The target was a four helix bundle protein from a Flavobacteriales bacterium.

Target sequence: MPLHFDNVRKAVHAMLNDVVEQGFKHSLEFPNDSESAHKIIENANTSLTDIINFARKDNLMHNADVKQEAFRHTIKQAEKTSLKLLSEIQQMRRHQIMTKHKLKKSDLVTK

Starting nanobody, numbered sequentially along the chain: DVQLQASGGGSVQAGGSLRLSCVASQNVSSFKAMGWYRQVPGSQRERVALIFNGRTVYAGSVEGRFTISRDNAKNSIYLQMNNLKPEDSAVYYCRAYKEFFYWGQGTQVTVSS

Folding the sequences together gives this model.
């Protein structure tokens, strides 16, 4: 199926939105870890915005096959970046849960 | 396109209060998230307060002293800053998230010891 710039832009934007919302959720759930989530949100915003800008330049290509391959590569790059940042948020969340679980065990220790 | 106008900065003595205002060009109810950020020269902007899904979170350094709020009727976002400290001196920016992030212009807050 042929990709158009609007399809690429919308897909990349949806991936950015997913990271941003998960980062906001982490900030609400773990206020003491809010700054770490904020940094990931900023990385996501910058990275995916740059990806959209490259796609906008690629959209000026005259060769349809080259343009289509450039768009497919852009989607893959955005997906890889998005998944990496989401994975970082999940690692932060696991660490926060483990720290909370460790403190809970410490509170139960009678000796 | 979203435009944000921040105001209310100024100079105060330590322990004083200021209220920052941010007027939006669109209904603030349409934003997924809103926040206040601050920046000292040579550093990155730091998030001070966030509203997301009707809930708020604050940076640890301002917890209990700053309050973010929203007034839909005035299409505005506020930051009430109490018990101000010299380390709160910075340029303050409001920010909104809808489909993109949008920044307001900065307003300077200077807290003297």
């Amino acid at each position: 199926m042929p990709l158009h710039f609007d399809n690429v832009r919308k897909a990349v934007h949806a991936m950015l939105n997913d990271v941003v919302e998960q980062g906001f959720k982490h900030s609400l759930e773990f206020p003491n870890d809010s700054e770490s989530a904020h940094k990931i949100i900023e990385n996501a915003n910058t990275s995916l915005t740059d990806i959209i800008n490259f796609a906008r330049k690629d959209n000026l290509m005259h060769n349809a096959d080259v343009k289509q391959e450039a768009f497919r590569h852009t989607i893959k790059q955005a997906e890889k970046t998005s998944l990496k940042l989401l994975s970082e948020i999940q690692q932060m969340r696991r660490h926060q849960i483990m720290t909370k679980h460790k403190l809970k065990k410490s509170d139960l220790v009678t000796k | 396109d979203v435009q944000l106008q921040a105001s209310g900065g100024g100079s105060v003595q330590a322990g004083g209060s200021l209220r920052l205002s941010c007027v939006a060009s669109q209904n603030v109810s349409s934003f997924k998230a809103m926040g206040w950020y601050r920046q000292v020269p040579g550093s990155q902007r730091e998030r001070v307060a966030l509203i997301f899904n009707g809930r708020t979170v604050y940076a640890g350094s301002v917890e209990g002293r700053f309050t973010i709020s929203r007034d839909n009727a005035k299409n505005s976002i506020y930051l009430q800053m109490n018990n101000l400290k010299p380390e709160d001196s910075a340029v303050y920016y409001c920010r909104a998230y809808k489909e993109f992030f949008y920044w307001g212009q900065g307003t300077q807050v200077t807290v003297s010891s």

Every structure and binding outcome described here was computed, not measured.

## Step 1: R55S and R95V

Combining R55S in CDR2 with R95V in CDR3 gave a much poorer predicted binder. In the starting design, R55 lay against target L28 and R95 formed a salt bridge with target E42. The variant could not be placed reliably, perhaps because both replacements were short and uncharged.

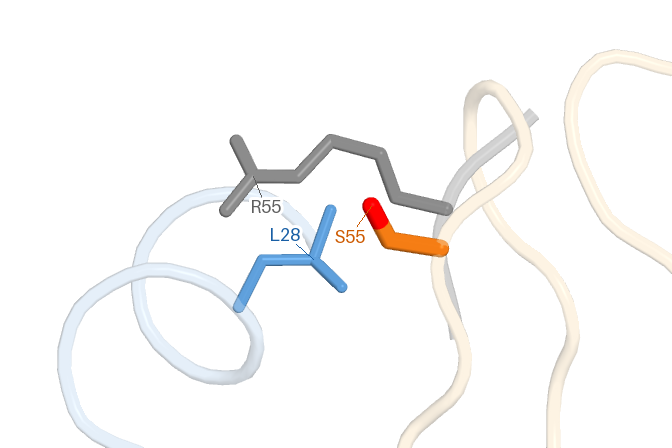
R55S beside target L28, with the old side chain in gray, the new one in orange and target residues in blue. The close-ups each come from a single predicted structure, whose polar contacts are dashed; only those that persist from model to model count as bonds in the text.

## Step 2: V57N and F101V

With V57N in CDR2 and F101V in CDR3, the nanobody was a far poorer predicted binder. V57 had touched target L28 and P31, while F101 had rested on target V20, F24, I41 and N45. No dependable pose emerged, and valine may have been too small for that largely hydrophobic patch.

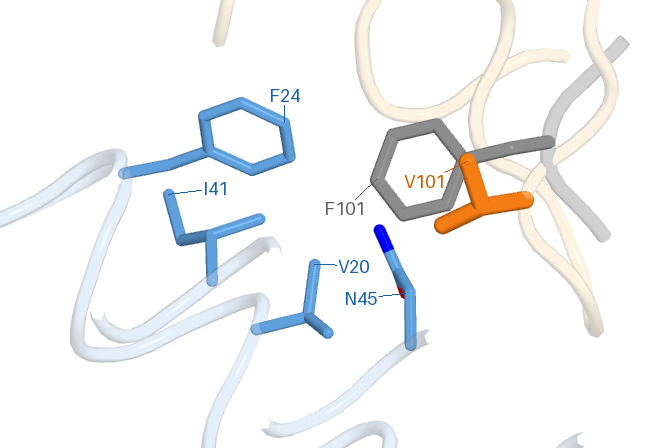
F101V with target V20, F24, I41 and N45.

## Step 3: R95A and Y97V

The CDR3 substitutions R95A and Y97V also produced a much poorer predicted binder, whose placement was uncertain. Alanine could not replace the salt bridge to target E42. Valine lacked both the ring that Y97 laid on target V20 and F24 and the ability to make its side-chain hydrogen bond to target N17.

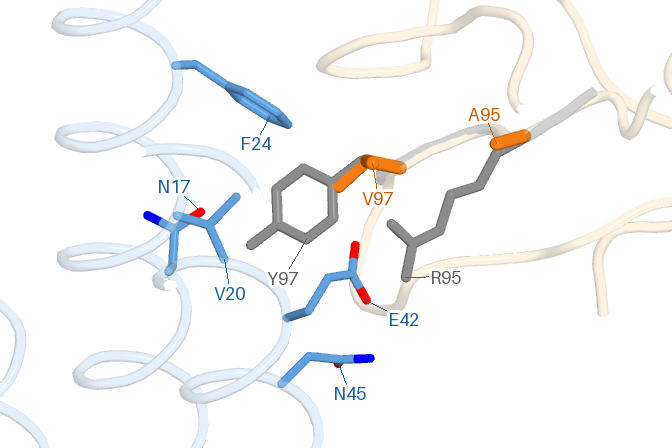
Y97V and R95A laid onto the parent's pose, with target N17, V20, F24, E42 and N45.

## Step 4: K32L and V57T

K32L in CDR1, together with V57T, yielded a better predicted binder, which became the parent. K32 had formed a hydrogen bond to target N17 and a salt bridge with target E21, whereas leucine simply packed against E21. T57 only grazed target L28.

Elsewhere, framework R47 gained a salt bridge to target E35 and exchanged a hydrogen bond to target S27 for one to H38. Binder Y97 reached target L16, while binder Y37 and F52 lost touch with target H38 and E21, respectively. The benefit may have come from this resettling and could not be assigned to either substitution.

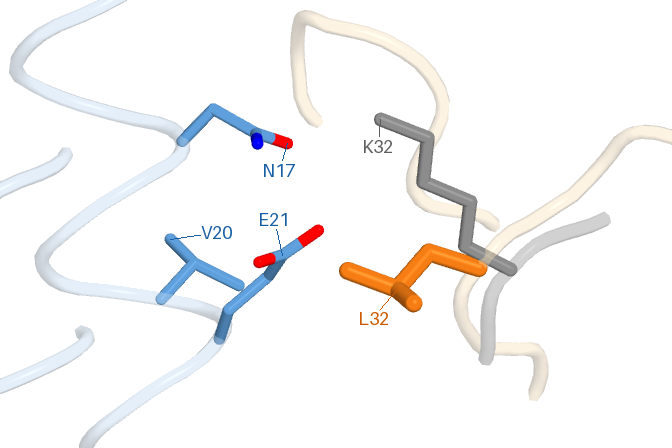
K32L with target N17, V20 and E21.

## Step 5: L50H and Y97M

A variant carrying L50H in CDR2 and Y97M was a much poorer predicted binder. Histidine kept the contact with target F24 and added target H38. Methionine still touched target L16 and V20 but lost N17. Despite some new packing elsewhere, binder F101 left target F24 and binder R47 lost its hydrogen bond to target H38, so the cost may have been spread across the interface.

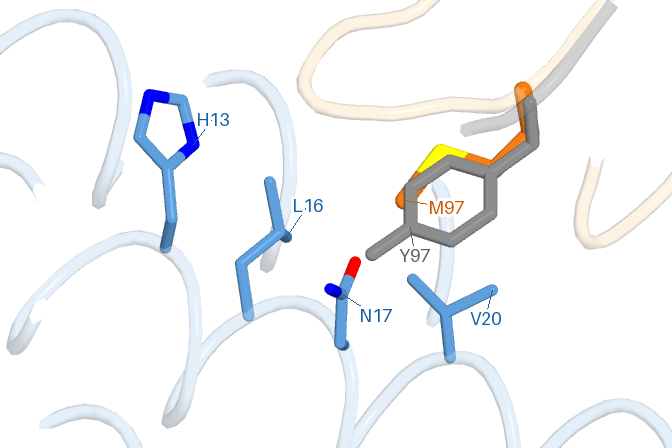
Y97M with target H13, L16, N17 and V20.

## Step 6: F52V and R95H

Pairing F52V in CDR2 with R95H made a far poorer predicted binder, with no reliable pose. F52 had covered target F24, K25 and L28. Valine offered less surface, and histidine, shorter than arginine and mostly neutral, was unlikely to sustain the bridge to target E42.

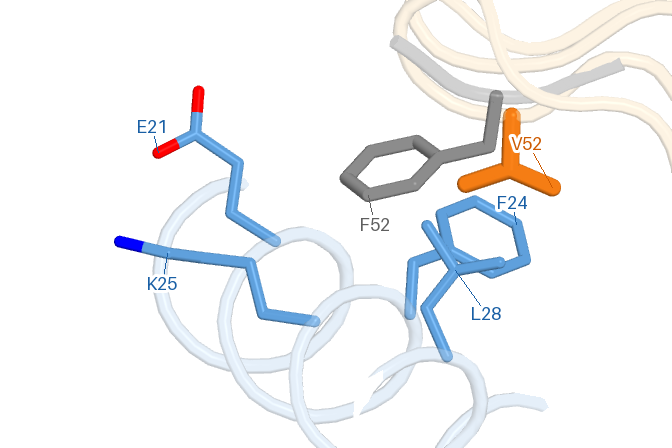
F52V laid onto the parent's pose, with target E21, F24, K25 and L28.

## Step 7: Y97F and F101N

The Y97F and F101N variant was a much poorer predicted binder and could not be positioned with confidence. Y97F removed the hydroxyl available for hydrogen bonding to target N17. F101N, the larger chemical change, put a small amide where a ring had met target V20, F24 and I41.

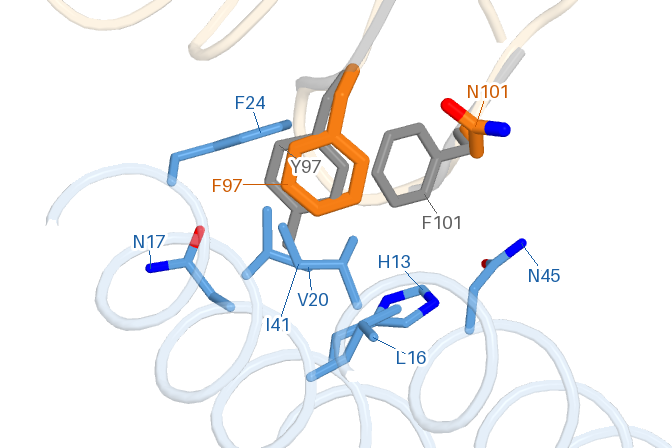
Y97F and F101N laid onto the parent's pose, with target H13, L16, N17, V20, F24, I41 and N45.

## Step 8: Y97D and F101H

Introducing Y97D and F101H again gave a far poorer predicted binder. Its pose was unresolved, but aspartate presumably suited target L16 and V20 badly, and histidine was a polar stand-in for phenylalanine against target F24 and I41.

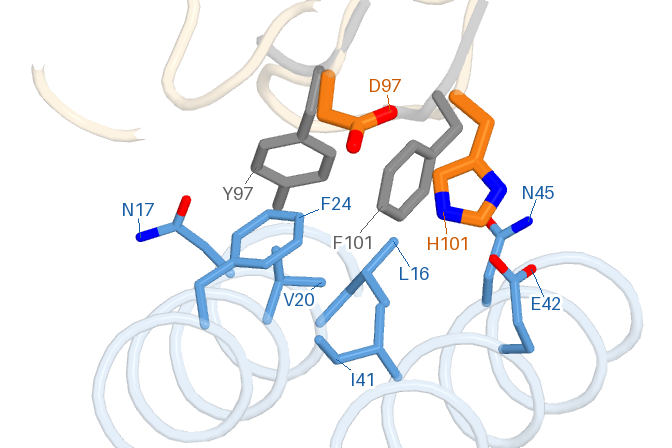
F101H and Y97D laid onto the parent's pose, with target L16, N17, V20, F24, I41, E42 and N45.

## Step 9: S30T and Y97F

S30T in CDR1 with Y97F gave a better predicted binder, and both were carried forward. Position 30 had no stable target contact before or after. F97 kept the packing on target L16, N17 and V20 without the hydrogen bonds to N17, so those bonds appeared dispensable, although the contacts did not explain the gain. This result also pointed to F101N as the likelier problem in step 7.

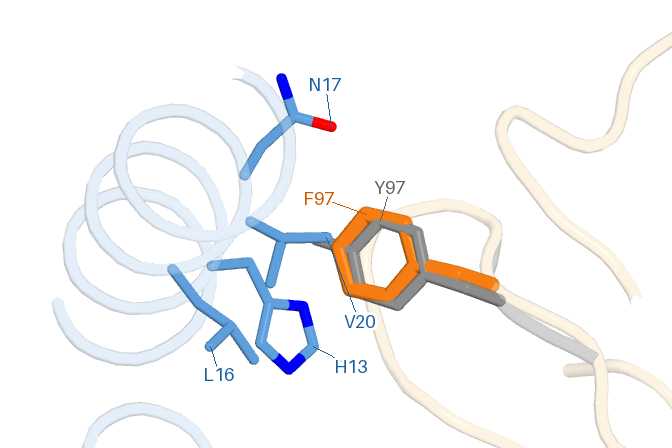
Y97F with target H13, L16, N17 and V20.

## Step 10: E99Q and F101N

A much poorer predicted binder resulted from E99Q and F101N in CDR3, and no trustworthy pose was found. E99 had only brushed target H13, L16 and N17, so losing the extensively packed F101 ring was the more probable cause.

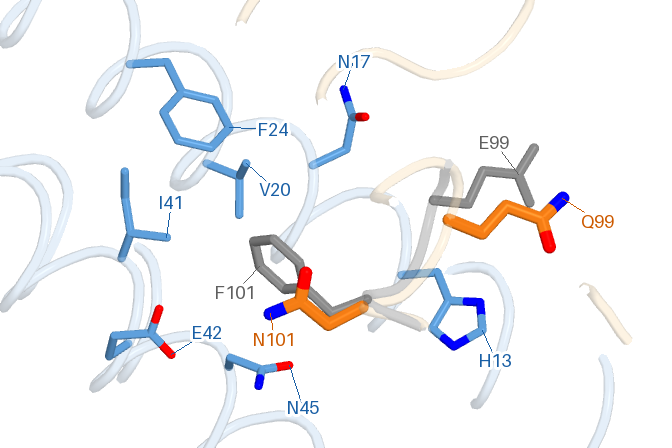
F101N and E99Q laid onto the parent's pose, with target H13, N17, V20, F24, I41, E42 and N45.

## Step 11: N53R and F100S

With N53R in CDR2 and F100S in CDR3, the design was a better predicted binder and replaced the parent. N53 had made no lasting contact, but arginine packed against target E21 and formed a salt bridge with it, despite the like charge of nearby target K25. F100 had lain on target H13 and T49, whereas serine scarcely reached target H13 and L16. Binder E99 now rested on H13. The new salt bridge plausibly helped, but was not tested alone.

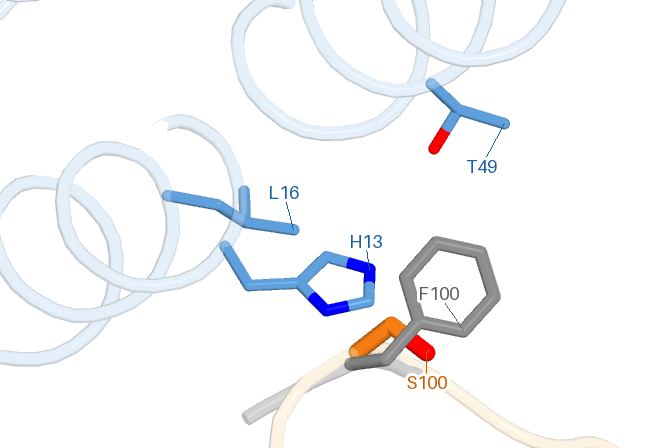
F100S with target H13, L16 and T49.

## Step 12: E99D and S100F

E99D and S100F together made a poorer predicted binder. Aspartate retained the contact with target H13, and the restored phenylalanine packed on target H13, L16 and I52. The contacts did not account for the decline, but added bulk here brought no net benefit in this pairing.

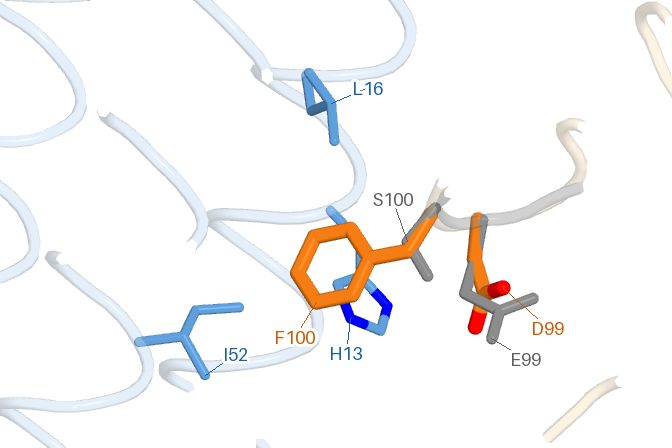
S100F and E99D with target H13, L16 and I52.

## Step 13: R95G and F101H

The variant with R95G and F101H was a far poorer predicted binder, lacking a credible pose. Glycine left no side chain to pair with target E42, and histidine again put a polar ring in the position that had faced target V20, F24 and I41.

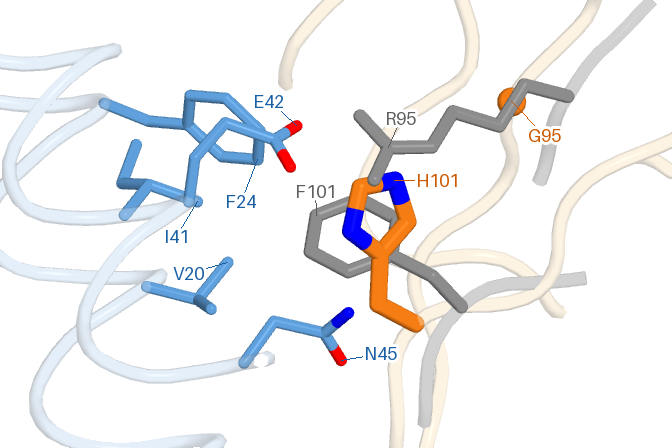
F101H and R95G with target V20, F24, I41, E42 and N45.

## Step 14: F52V and R95K

F52V combined with R95K gave a much poorer predicted binder. The pose shifted, and valine touched target F24 and L28 but no longer K25. Lysine kept the positive charge yet made no stable target contact, suggesting that the bridge to target E42 may depend on arginine's reach and geometry.

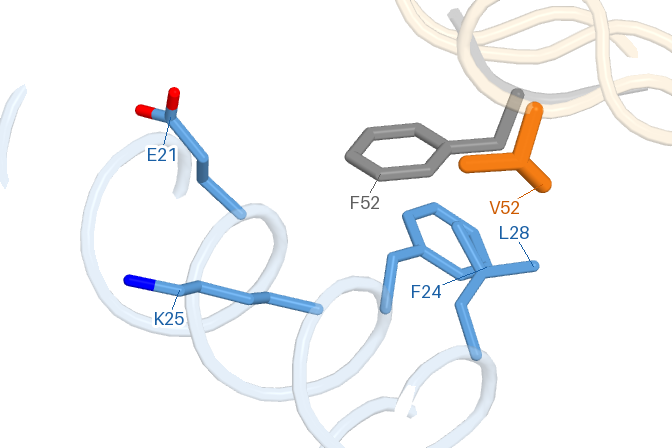
F52V with target E21, F24, K25 and L28.

## Step 15: A33P and F52L

A33P in CDR1 and F52L produced a far poorer predicted binder. Proline gave up alanine's contact with target F24 and barely met target V20. Leucine kept F24 but lost target K25 and L28. Although binder T57 gained packing on L28, binder L32 and R53 both lost theirs on target E21, consistent with a looser fit along this helix.

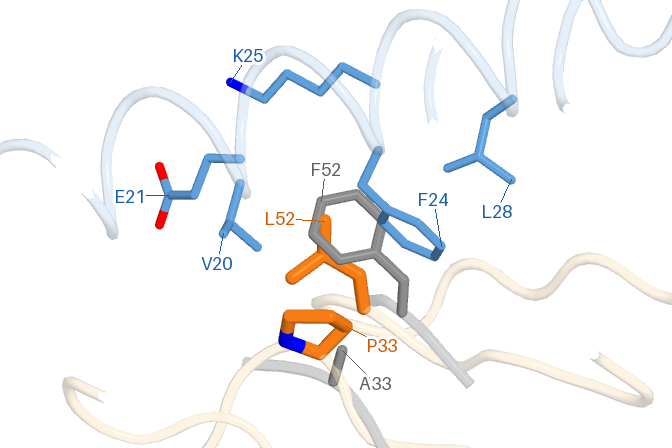
F52L and A33P with target V20, E21, F24, K25 and L28.

## Step 16: R55Q and F97Y

With R55Q and F97Y, the nanobody was a poorer predicted binder. Glutamine still lay against target L28, and tyrosine kept the ring's packing while regaining the hydrogen bonds to target N17. The contacts left the decline unexplained, though the direction agreed with step 9 in favoring phenylalanine.

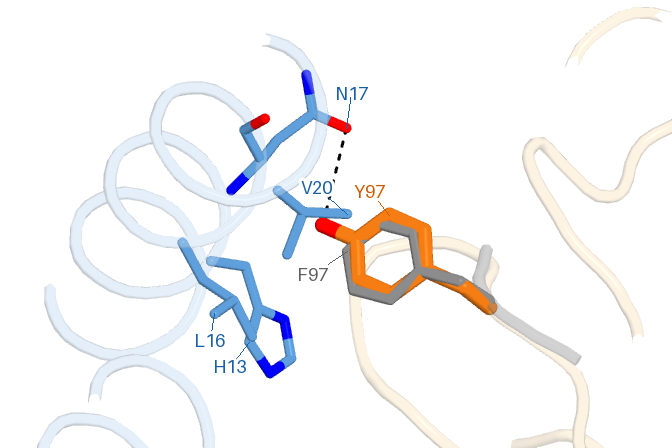
F97Y with target H13, L16, N17 and V20.

## Step 17: R53K and F101M

R53K with F101M yielded a much poorer predicted binder. Lysine preserved the salt bridge to target E21 but not the packing. Methionine touched target V20, I41 and N45 and made a backbone hydrogen bond to N45, but missed F24. Binder F97 moved onto target F24, abandoning L16, N17 and V20. A flexible hydrophobic chain thus seemed an inadequate replacement for the F101 ring.

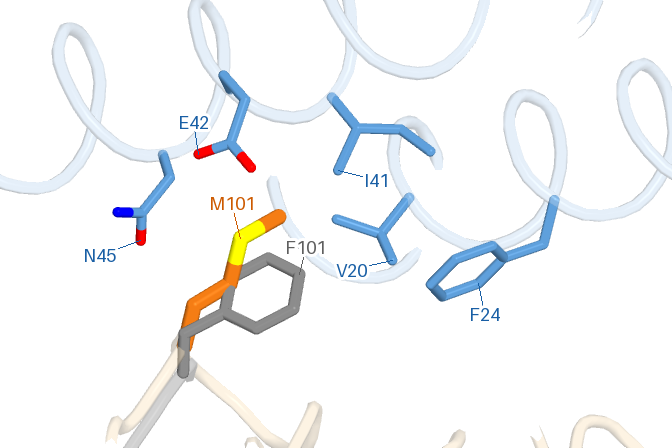
F101M with target V20, F24, I41, E42 and N45.

## What the predictions favor

The best design came from step 11 and carried S30T, K32L, N53R, V57T, Y97F and F100S. It was a far better predicted binder than the starting nanobody, with a confidently modelled interface.

Final sequence: DVQLQASGGGSVQAGGSLRLSCVASQNVSTFLAMGWYRQVPGSQRERVALIFRGRTTYAGSVEGRFTISRDNAKNSIYLQMNNLKPEDSAVYYCRAFKESFYWGQGTQVTVSS

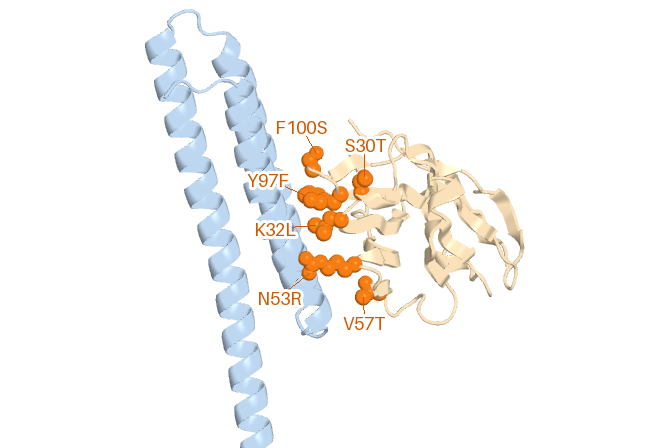
The final complex, with the target in pale blue, the binder in pale orange and side chains that differ from the start as orange spheres.

Because substitutions came in pairs, preferences at single positions are inferences. The predictions favored hydrophobic cover of the target helix running from L16 to L28. Binder F97 supplied it at target L16 and V20, F101 at target V20, F24 and I41, and F52 at target F24, K25 and L28. Binder A33 and L50 added packing on target F24, and R55 on target L28.

Around this core, the predictions favored arginines facing the target's glutamates: R95 with E42, R47 with E35, and R53 with E21, against which binder L32 also packed. Binder E99 met target H13, and serine sufficed at position 100.

The changes to avoid were replacing F101 or R95, even with methionine or lysine respectively, shrinking F52, and removing the ring at position 97. Every variant with one of these was a much poorer predicted binder. Hydrogen bonds to target N17 and a bulky residue at binder position 100 appeared unnecessary.